Sequence edits in a minibinder against a staphylococcal TetR-like domain

The target is a TetR-like C-terminal domain-containing protein from Staphylococcus. Its site is a largely helical surface of nonpolar side chains mixed with polar and charged ones.

Target sequence: MAKSEDNEKALREILYVIDDQYTILKTLFKRSYLNIVKQTLSKKMRDNMNQENNEITIQFLSSAVVGIIVWWIEASKPCDIDTLTTELSVLLEPHSKHL

Starting binder, 94 residues: GESLAEIFEEKLEKFESLIDEAIEAEEGDDEDEIEAEVRRVLTSAKPFLSELRDYLLDSDDDDDDEEKEEVVEIAAEFLADIIFFLLMLFAKNN

Predicted complex (target, then binder):
């Protein structure tokens, strides 16, 4: 429970950073550089995370998180940060042991 | 003498070092140190994003498309670093 609340706090802080720079991120995503973001994230996960993770898990997690953040930005924030934080935490919780 | 892309790359490397330090603090159990290191990463991210935004939106160096594309790749890598940091914090706190 305490770690789950700490994870949600950290996720909220990161989402605030993303939200503060909303305009530039929306511009960058319209220029179609999302594959670079995903490929770089996948490489960092592969290089820095538990060697027991297989490539399918890395691709799933990197694609899902990038996809949700991109959707949130491109749809002009269709839900508030508190909702996004809570729902992302729920989705990520079952996969935390793979990280 | 360094190009603007090289300057941004050096700033990205420094940001990545802050992430490494925060991940190392997470391996310990000092909650105050962990919070301080996470705050350093987050506080550092906003000014860097603002510099990247100012360059990319103003594009006053449009005659050098190759350097602009390098800066765009740096911005994409920076975003990936932020998301990676989030995932690492989530994993370490579970």
């Amino acid at each position: 429970m305490a770690k789950s609340e700490d994870n949600e706090k950290a996720l909220r802080e990161i989402l605030y950073v993303i939200d503060d720079q909303y305009t530039i991120l929306k511009t960058l995503f319209k220029r179609s550089y999302l594959n670079i973001v995903k490929q770089t994230l996948s490489k960092k996960m592969r290089d820095n995370m538990n060697q027991e993770n297989n490539e399918i898990t890395i691709q799933f997690l990197s694609s899902a998180v990038v996809g949700i953040i991109v959707w949130w930005i491109e749809a002009s924030k269709p839900c508030d940060i508190d909702t996004l934080t809570t729902e992302l935490s729920v989705l990520l919780e079952p996969h935390s042991k793979h990280l | 003498g360094e190009s603007l892309a090289e300057i941004f790359e050096e700033k990205l490397e420094k940001f990545e070092s802050l992430i490494d330090e925060a991940i190392e603090a997470e391996e310990g159990d000092d909650e105050d140190e962990i919070e301080a290191e996470v705050r350093r990463v987050l506080t550092s991210a906003k000014p860097f994003l603002s510099e990247l935004r100012d360059y990319l939106l103003d594009s006053d160096d449009d005659d050098d498309d190759e350097e602009k594309e390098e800066v765009v790749e740096i911005a994409a890598e920076f975003l990936a670093d932020i998301i990676f940091f989030l995932l690492m914090l989530f994993a370490k706190n579970n």

The structures, and the effect of every sequence change, come from computational prediction and have not been measured. All edits are in the binder, whose second and third helices supply most of the starting interface.

Step 1 changes glutamate 35 to aspartate, phenylalanine 84 to glutamate, leucine 86 to methionine and asparagine 94 to aspartate, and predicted binding is worse. Binder Phe84 lies against target Leu41, Lys44, Met45, Asn48 and Met49, whereas glutamate holds only Asn48. That lost nonpolar cover may matter, although a salt bridge to target Lys9 and a hydrogen bond to target Asn7 also disappear.

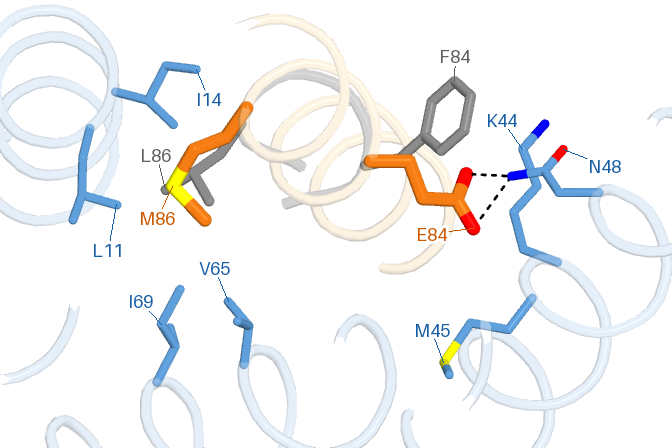
Phenylalanine 84 to glutamate and leucine 86 to methionine near target Leu11, Ile14, Met45 and Asn48, with old side chains gray, new ones orange and target residues blue. Each close-up shows one of several predicted models, with close polar atoms joined by dashes; the description keeps to bonds found in a majority of the models.

After step 2, alanine 76 to leucine, alanine 80 to glycine, phenylalanine 90 to glutamate and asparagine 93 to serine, modelled binding is reduced. Binder Leu76 reaches more of the target, but Gly80 hardly meets it. Glu90 gives up target Asn7, Glu93 and Ser96 and sets a charge beside target Leu92, a plausible but unisolated cost.

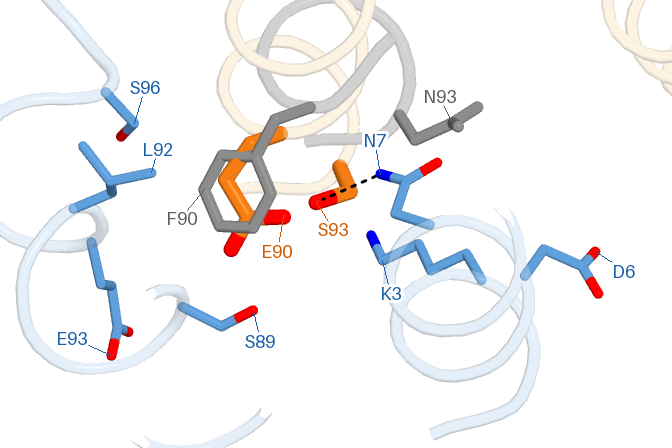
Phenylalanine 90 to glutamate and asparagine 93 to serine near target Asn7, Ser89 and Leu92.

Step 3, leucine 79 to isoleucine, leaves predicted affinity about as it is. This third-helix side chain keeps target Leu25 and lets go of Val37, a contact that seems dispensable here.

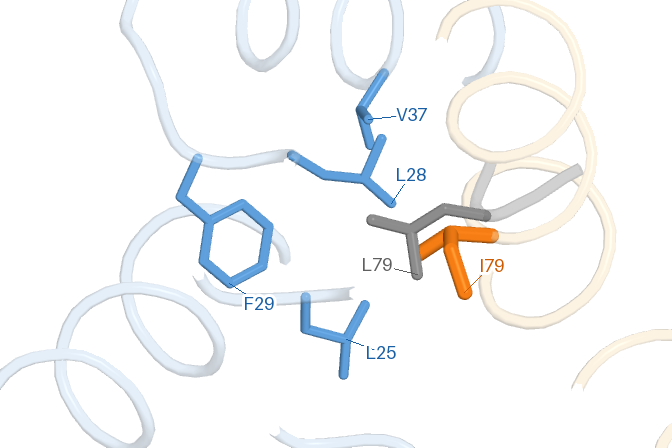
Leucine 79 to isoleucine near target Leu25 and Val37.

Under step 4, asparagine 93 to serine, predicted binding is essentially unaffected. At the end of the third helix, the smaller serine still hydrogen-bonds to target Asn7.

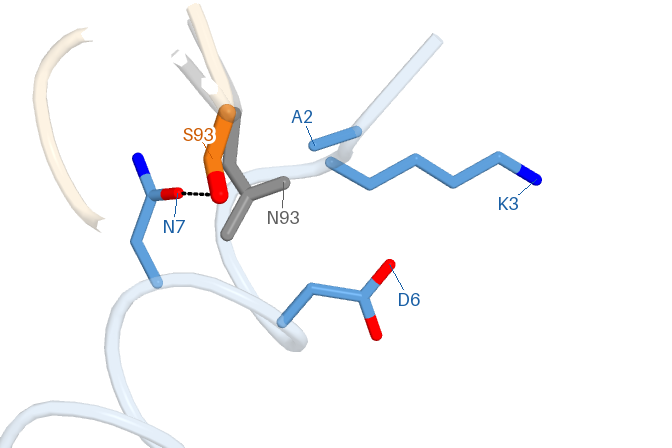
Asparagine 93 to serine near target Asn7.

After step 5, alanine 45 to lysine and arginine 53 to phenylalanine, computed binding is reduced. In the second helix, Lys45 finds no lasting partner, and Phe53 meets target Ile24 just as arginine does. Binder Leu42 loses target Glu13, but the contacts offer no clear explanation.

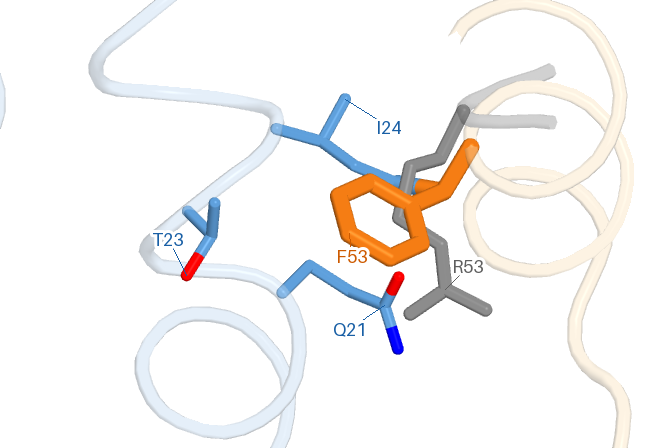
Arginine 53 to phenylalanine near target Gln21 and Ile24.

Step 6, alanine 75 to leucine, improves predicted affinity and becomes the running best. Alanine only grazes target Leu28, while leucine extends from the third helix to target Ile24, Leu25 and Leu28. Covering this nonpolar patch probably outweighs the contacts lost at binder positions 79 and 93.

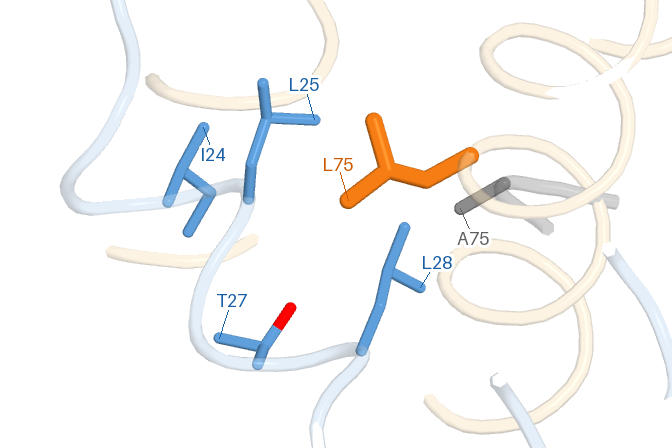
Alanine 75 to leucine near target Ile24, Leu25 and Leu28.

Under step 7, glutamate 27 to arginine, serine 50 to asparagine, aspartate 81 to asparagine and phenylalanine 90 to valine, predicted binding is better, and all four edits carry forward. Binder Arg27 just brushes target Asn48, Asn50 preserves the hydrogen bond to target Gln21, and Asn81 trades a salt bridge with target Lys44 for a hydrogen bond. Val90 retains target Leu11 and Leu92, and neighbours gain contacts with target Ala10, Ile14 and Ile18. The smaller residue may let the helix settle, but no edit can be credited alone.

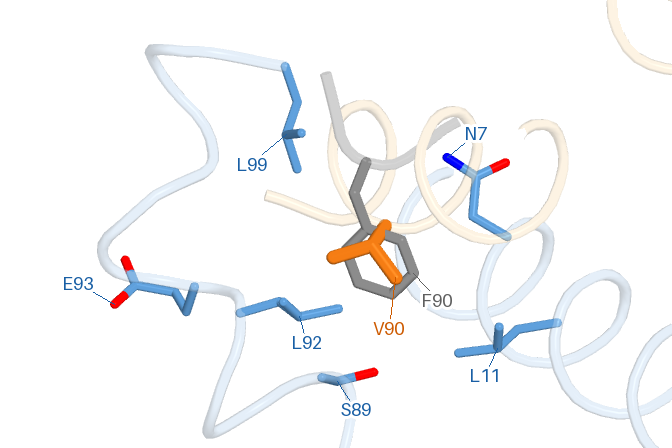
Phenylalanine 90 to valine near target Leu11, Ser89 and Leu92.

After step 8, threonine 43 to alanine and asparagine 93 to serine, modelled binding is about unchanged. Neither residue at 43 engages the target steadily, and serine takes over asparagine's contact with target Asn7.

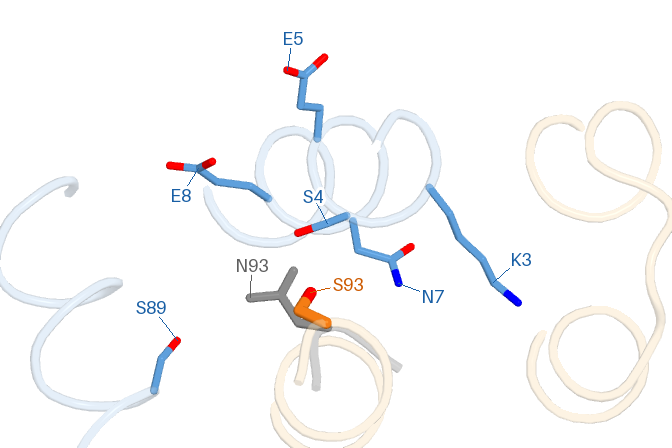
Asparagine 93 to serine near target Ser4 and Asn7.

Step 9, isoleucine 83 to leucine and asparagine 93 to serine, improves predicted affinity, and both edits join the running best. Position 83 moves from target Leu41 and Val65 to Val65 and Val66, while binder Ser93 forms a backbone hydrogen bond with target Ser4. Since the serine makes little difference in earlier steps, leucine's fit against the valines is the likelier cause.

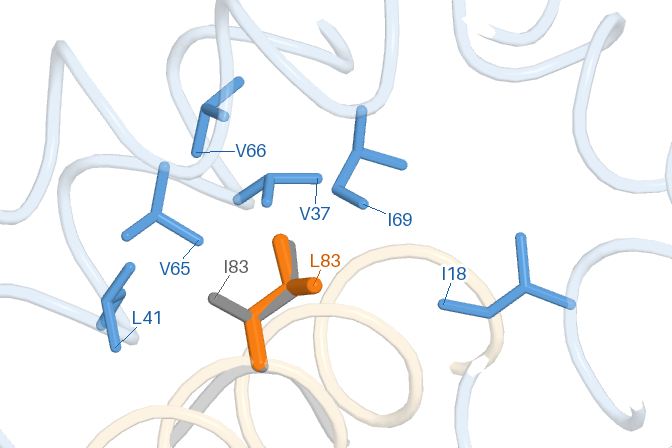
Isoleucine 83 to leucine near target Leu41, Val65 and Val66.

Under step 10, glutamate 26 to leucine, arginine 39 to glutamine, alanine 80 to glycine and phenylalanine 84 to threonine, predicted binding is far worse. The first two edits remove salt bridges to target Lys3 and Glu13. The others strip much of the packing around target Leu41, and the binder shifts position. These losses may compound one another.

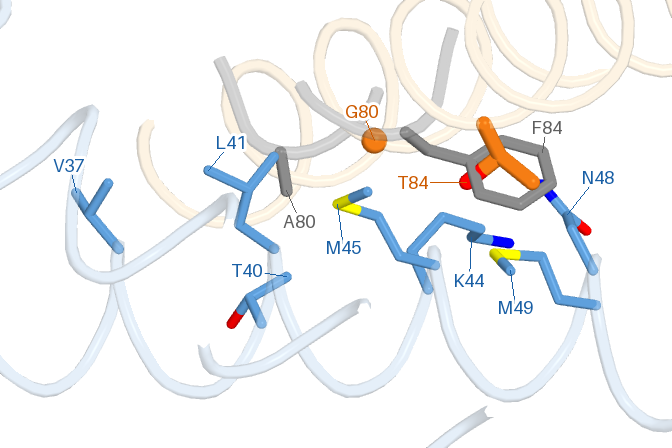
Phenylalanine 84 to threonine and alanine 80 to glycine near target Val37, Leu41, Met45 and Asn48.

After step 11, glycine 28 to asparagine, leucine 42 to isoleucine, valine 72 to alanine and leucine 86 to methionine, computed binding is about unchanged. Loop position 28 stays clear of the target. The other three remain nonpolar and keep their partners, with binder Met86 adding target Leu15 to Leu11 and Ile14.

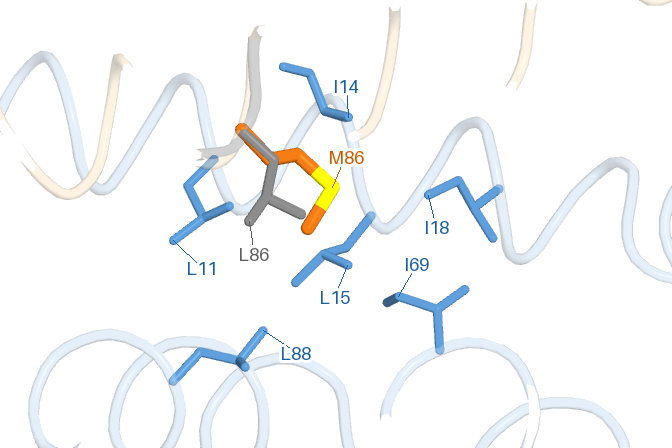
Leucine 86 to methionine near target Leu11, Ile14 and Leu15.

Step 12, glutamate 73 to glutamine, leaves predicted affinity much the same. Both side chains rest against target Ile36, a contact that needs no charge.

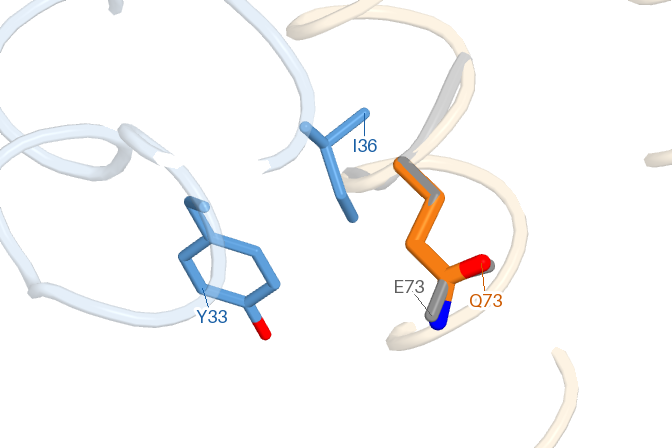
Glutamate 73 to glutamine near target Tyr33 and Ile36.

Under step 13, leucine 42 to isoleucine and alanine 91 to leucine, predicted binding is essentially unaffected. Binder Leu91 adds target Leu92 and His95 to Ser96 and Leu99, while Ile42 loses target Ile14 and two hydrogen bonds vanish elsewhere. The extra bulk brings no net gain in this pairing.

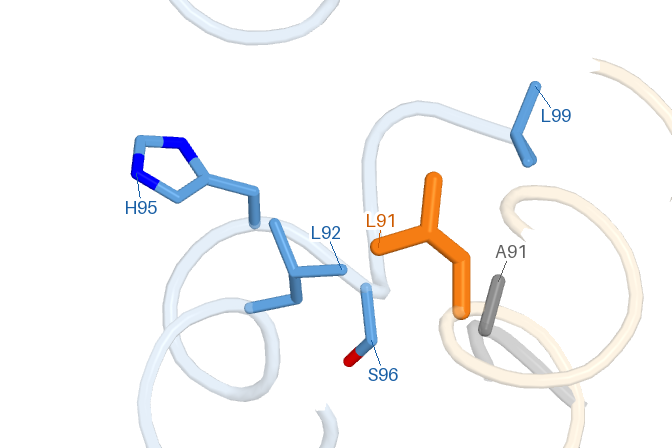
Alanine 91 to leucine near target Leu92, His95, Ser96 and Leu99.

After step 14, glutamate 31 to proline and leucine 83 to lysine, modelled binding is greatly reduced. The binder can no longer be placed reliably, so its new contacts are unknown. Lysine would bring a charge against target Val65 and Val66, and proline could disturb the binder's second helix. Either might be responsible.

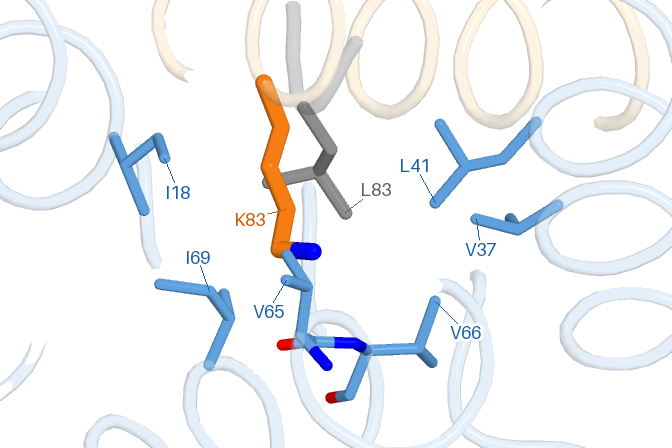
Leucine 83 to lysine, overlaid on the earlier design's pose, near target Val65 and Val66.

Step 15, phenylalanine 84 to threonine, weakens predicted affinity. Threonine keeps target Asn48 but loses Leu41, Lys44 and Met45, and the binder shifts. This single edit suggests that the site needs a large nonpolar side chain here. The fall is smaller than in step 10, implying that the other edits there add to the cost.

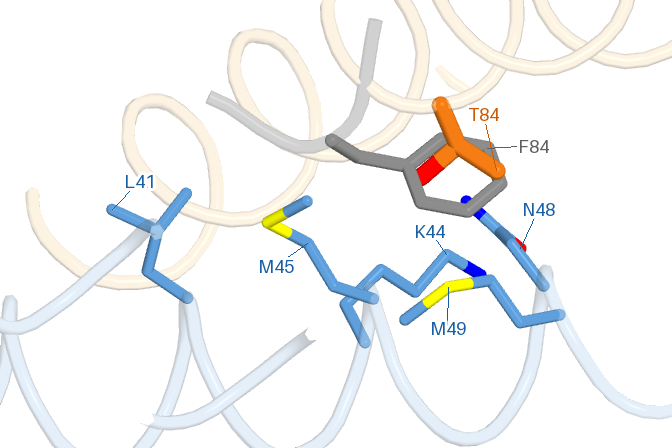
Phenylalanine 84 to threonine near target Leu41, Lys44, Met45 and Asn48.

Under step 16, glutamate 35 to glutamine and alanine 80 to glycine, predicted binding is about the same. Binder Gln35 removes a like-charge approach to target Asp6 and hydrogen-bonds to target Asn7, while Gly80 largely withdraws from target Val37, Thr40 and Leu41. The effects may cancel, or both may be small.

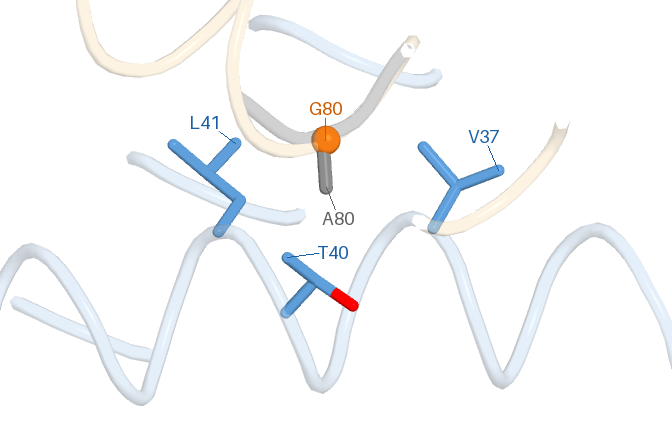
Alanine 80 to glycine near target Val37, Thr40 and Leu41.

After step 17, valine 72 to alanine, glutamate 73 to glutamine, phenylalanine 84 to glycine and alanine 91 to leucine, computed binding is greatly reduced. Positions 72, 73 and 91 stay in contact, and each of those edits is tolerated in an earlier step. Suspicion therefore falls on binder Gly84, which scarcely reaches target Leu41 and Lys44 and may also loosen its helix.

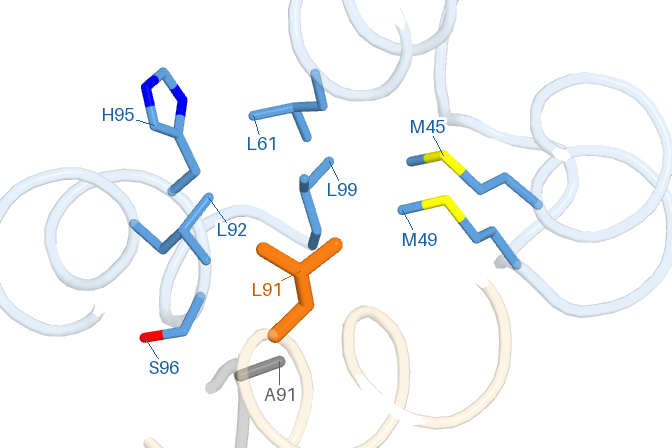
Alanine 91 to leucine near target Leu61, His95 and Leu99.

Step 18, alanine 76 to leucine and asparagine 81 to aspartate, weakens predicted affinity. Binder Asp81 regains its salt bridge with target Lys44, and Leu76 exchanges target Leu28 for Tyr33 and Val37 while keeping Ile36. Leu76 also appears in the weaker design of step 2, hinting at crowding, but it is never tried alone.

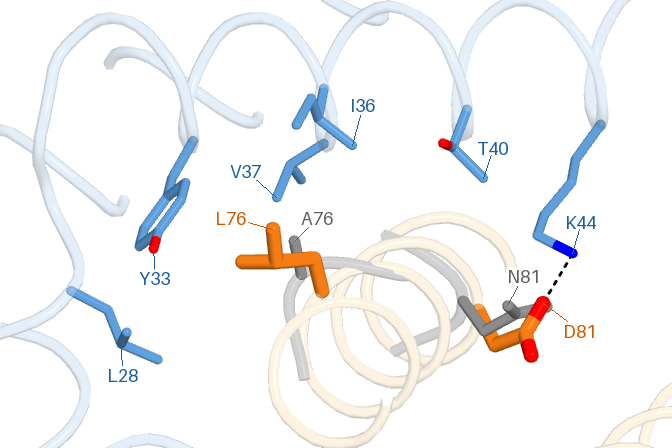
Alanine 76 to leucine and asparagine 81 to aspartate near target Tyr33, Ile36, Val37 and Lys44.

The best design overall comes from step 9 and carries the edits of steps 6, 7 and 9. Its predicted binding is far better than the starting binder's, and its interface is modelled with confidence.

Final sequence: GESLAEIFEEKLEKFESLIDEAIEAERGDDEDEIEAEVRRVLTSAKPFLNELRDYLLDSDDDDDDEEKEEVVEILAEFLANILFFLLMLVAKSN

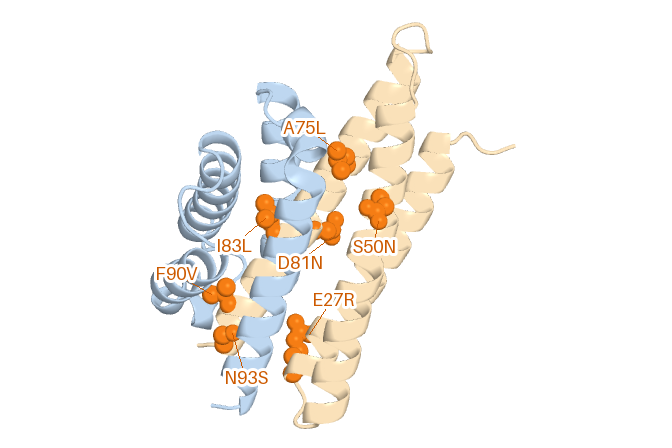
The final complex, with the target pale blue, the binder pale orange and side chains that differ from the start as orange spheres.

For this target, the predictions favor a nonpolar face along the binder's third helix. The clearest preferences are leucine at 75, against target Ile24 and Leu28, and a large side chain such as phenylalanine at 84, over target Leu41 and Met45. Leucine at 83 appears to suit target Val65 and Val66. Leucine or methionine at 86 covers target Leu11 and Ile14, and valine suffices at 90. Polar contacts border this face, with binder Asn50 meeting target Gln21, Asn81 meeting target Lys44, and Glu26, Arg39 and Lys46 forming salt bridges, though none is tested in isolation.

The predictions tolerate modest changes at binder positions 42, 72, 73, 79, 91 and 93, and disfavor small or polar residues at 84. Less certainly, because these edits come in groups, they argue against charge at 83 or 90, bulk at 76 and proline at 31.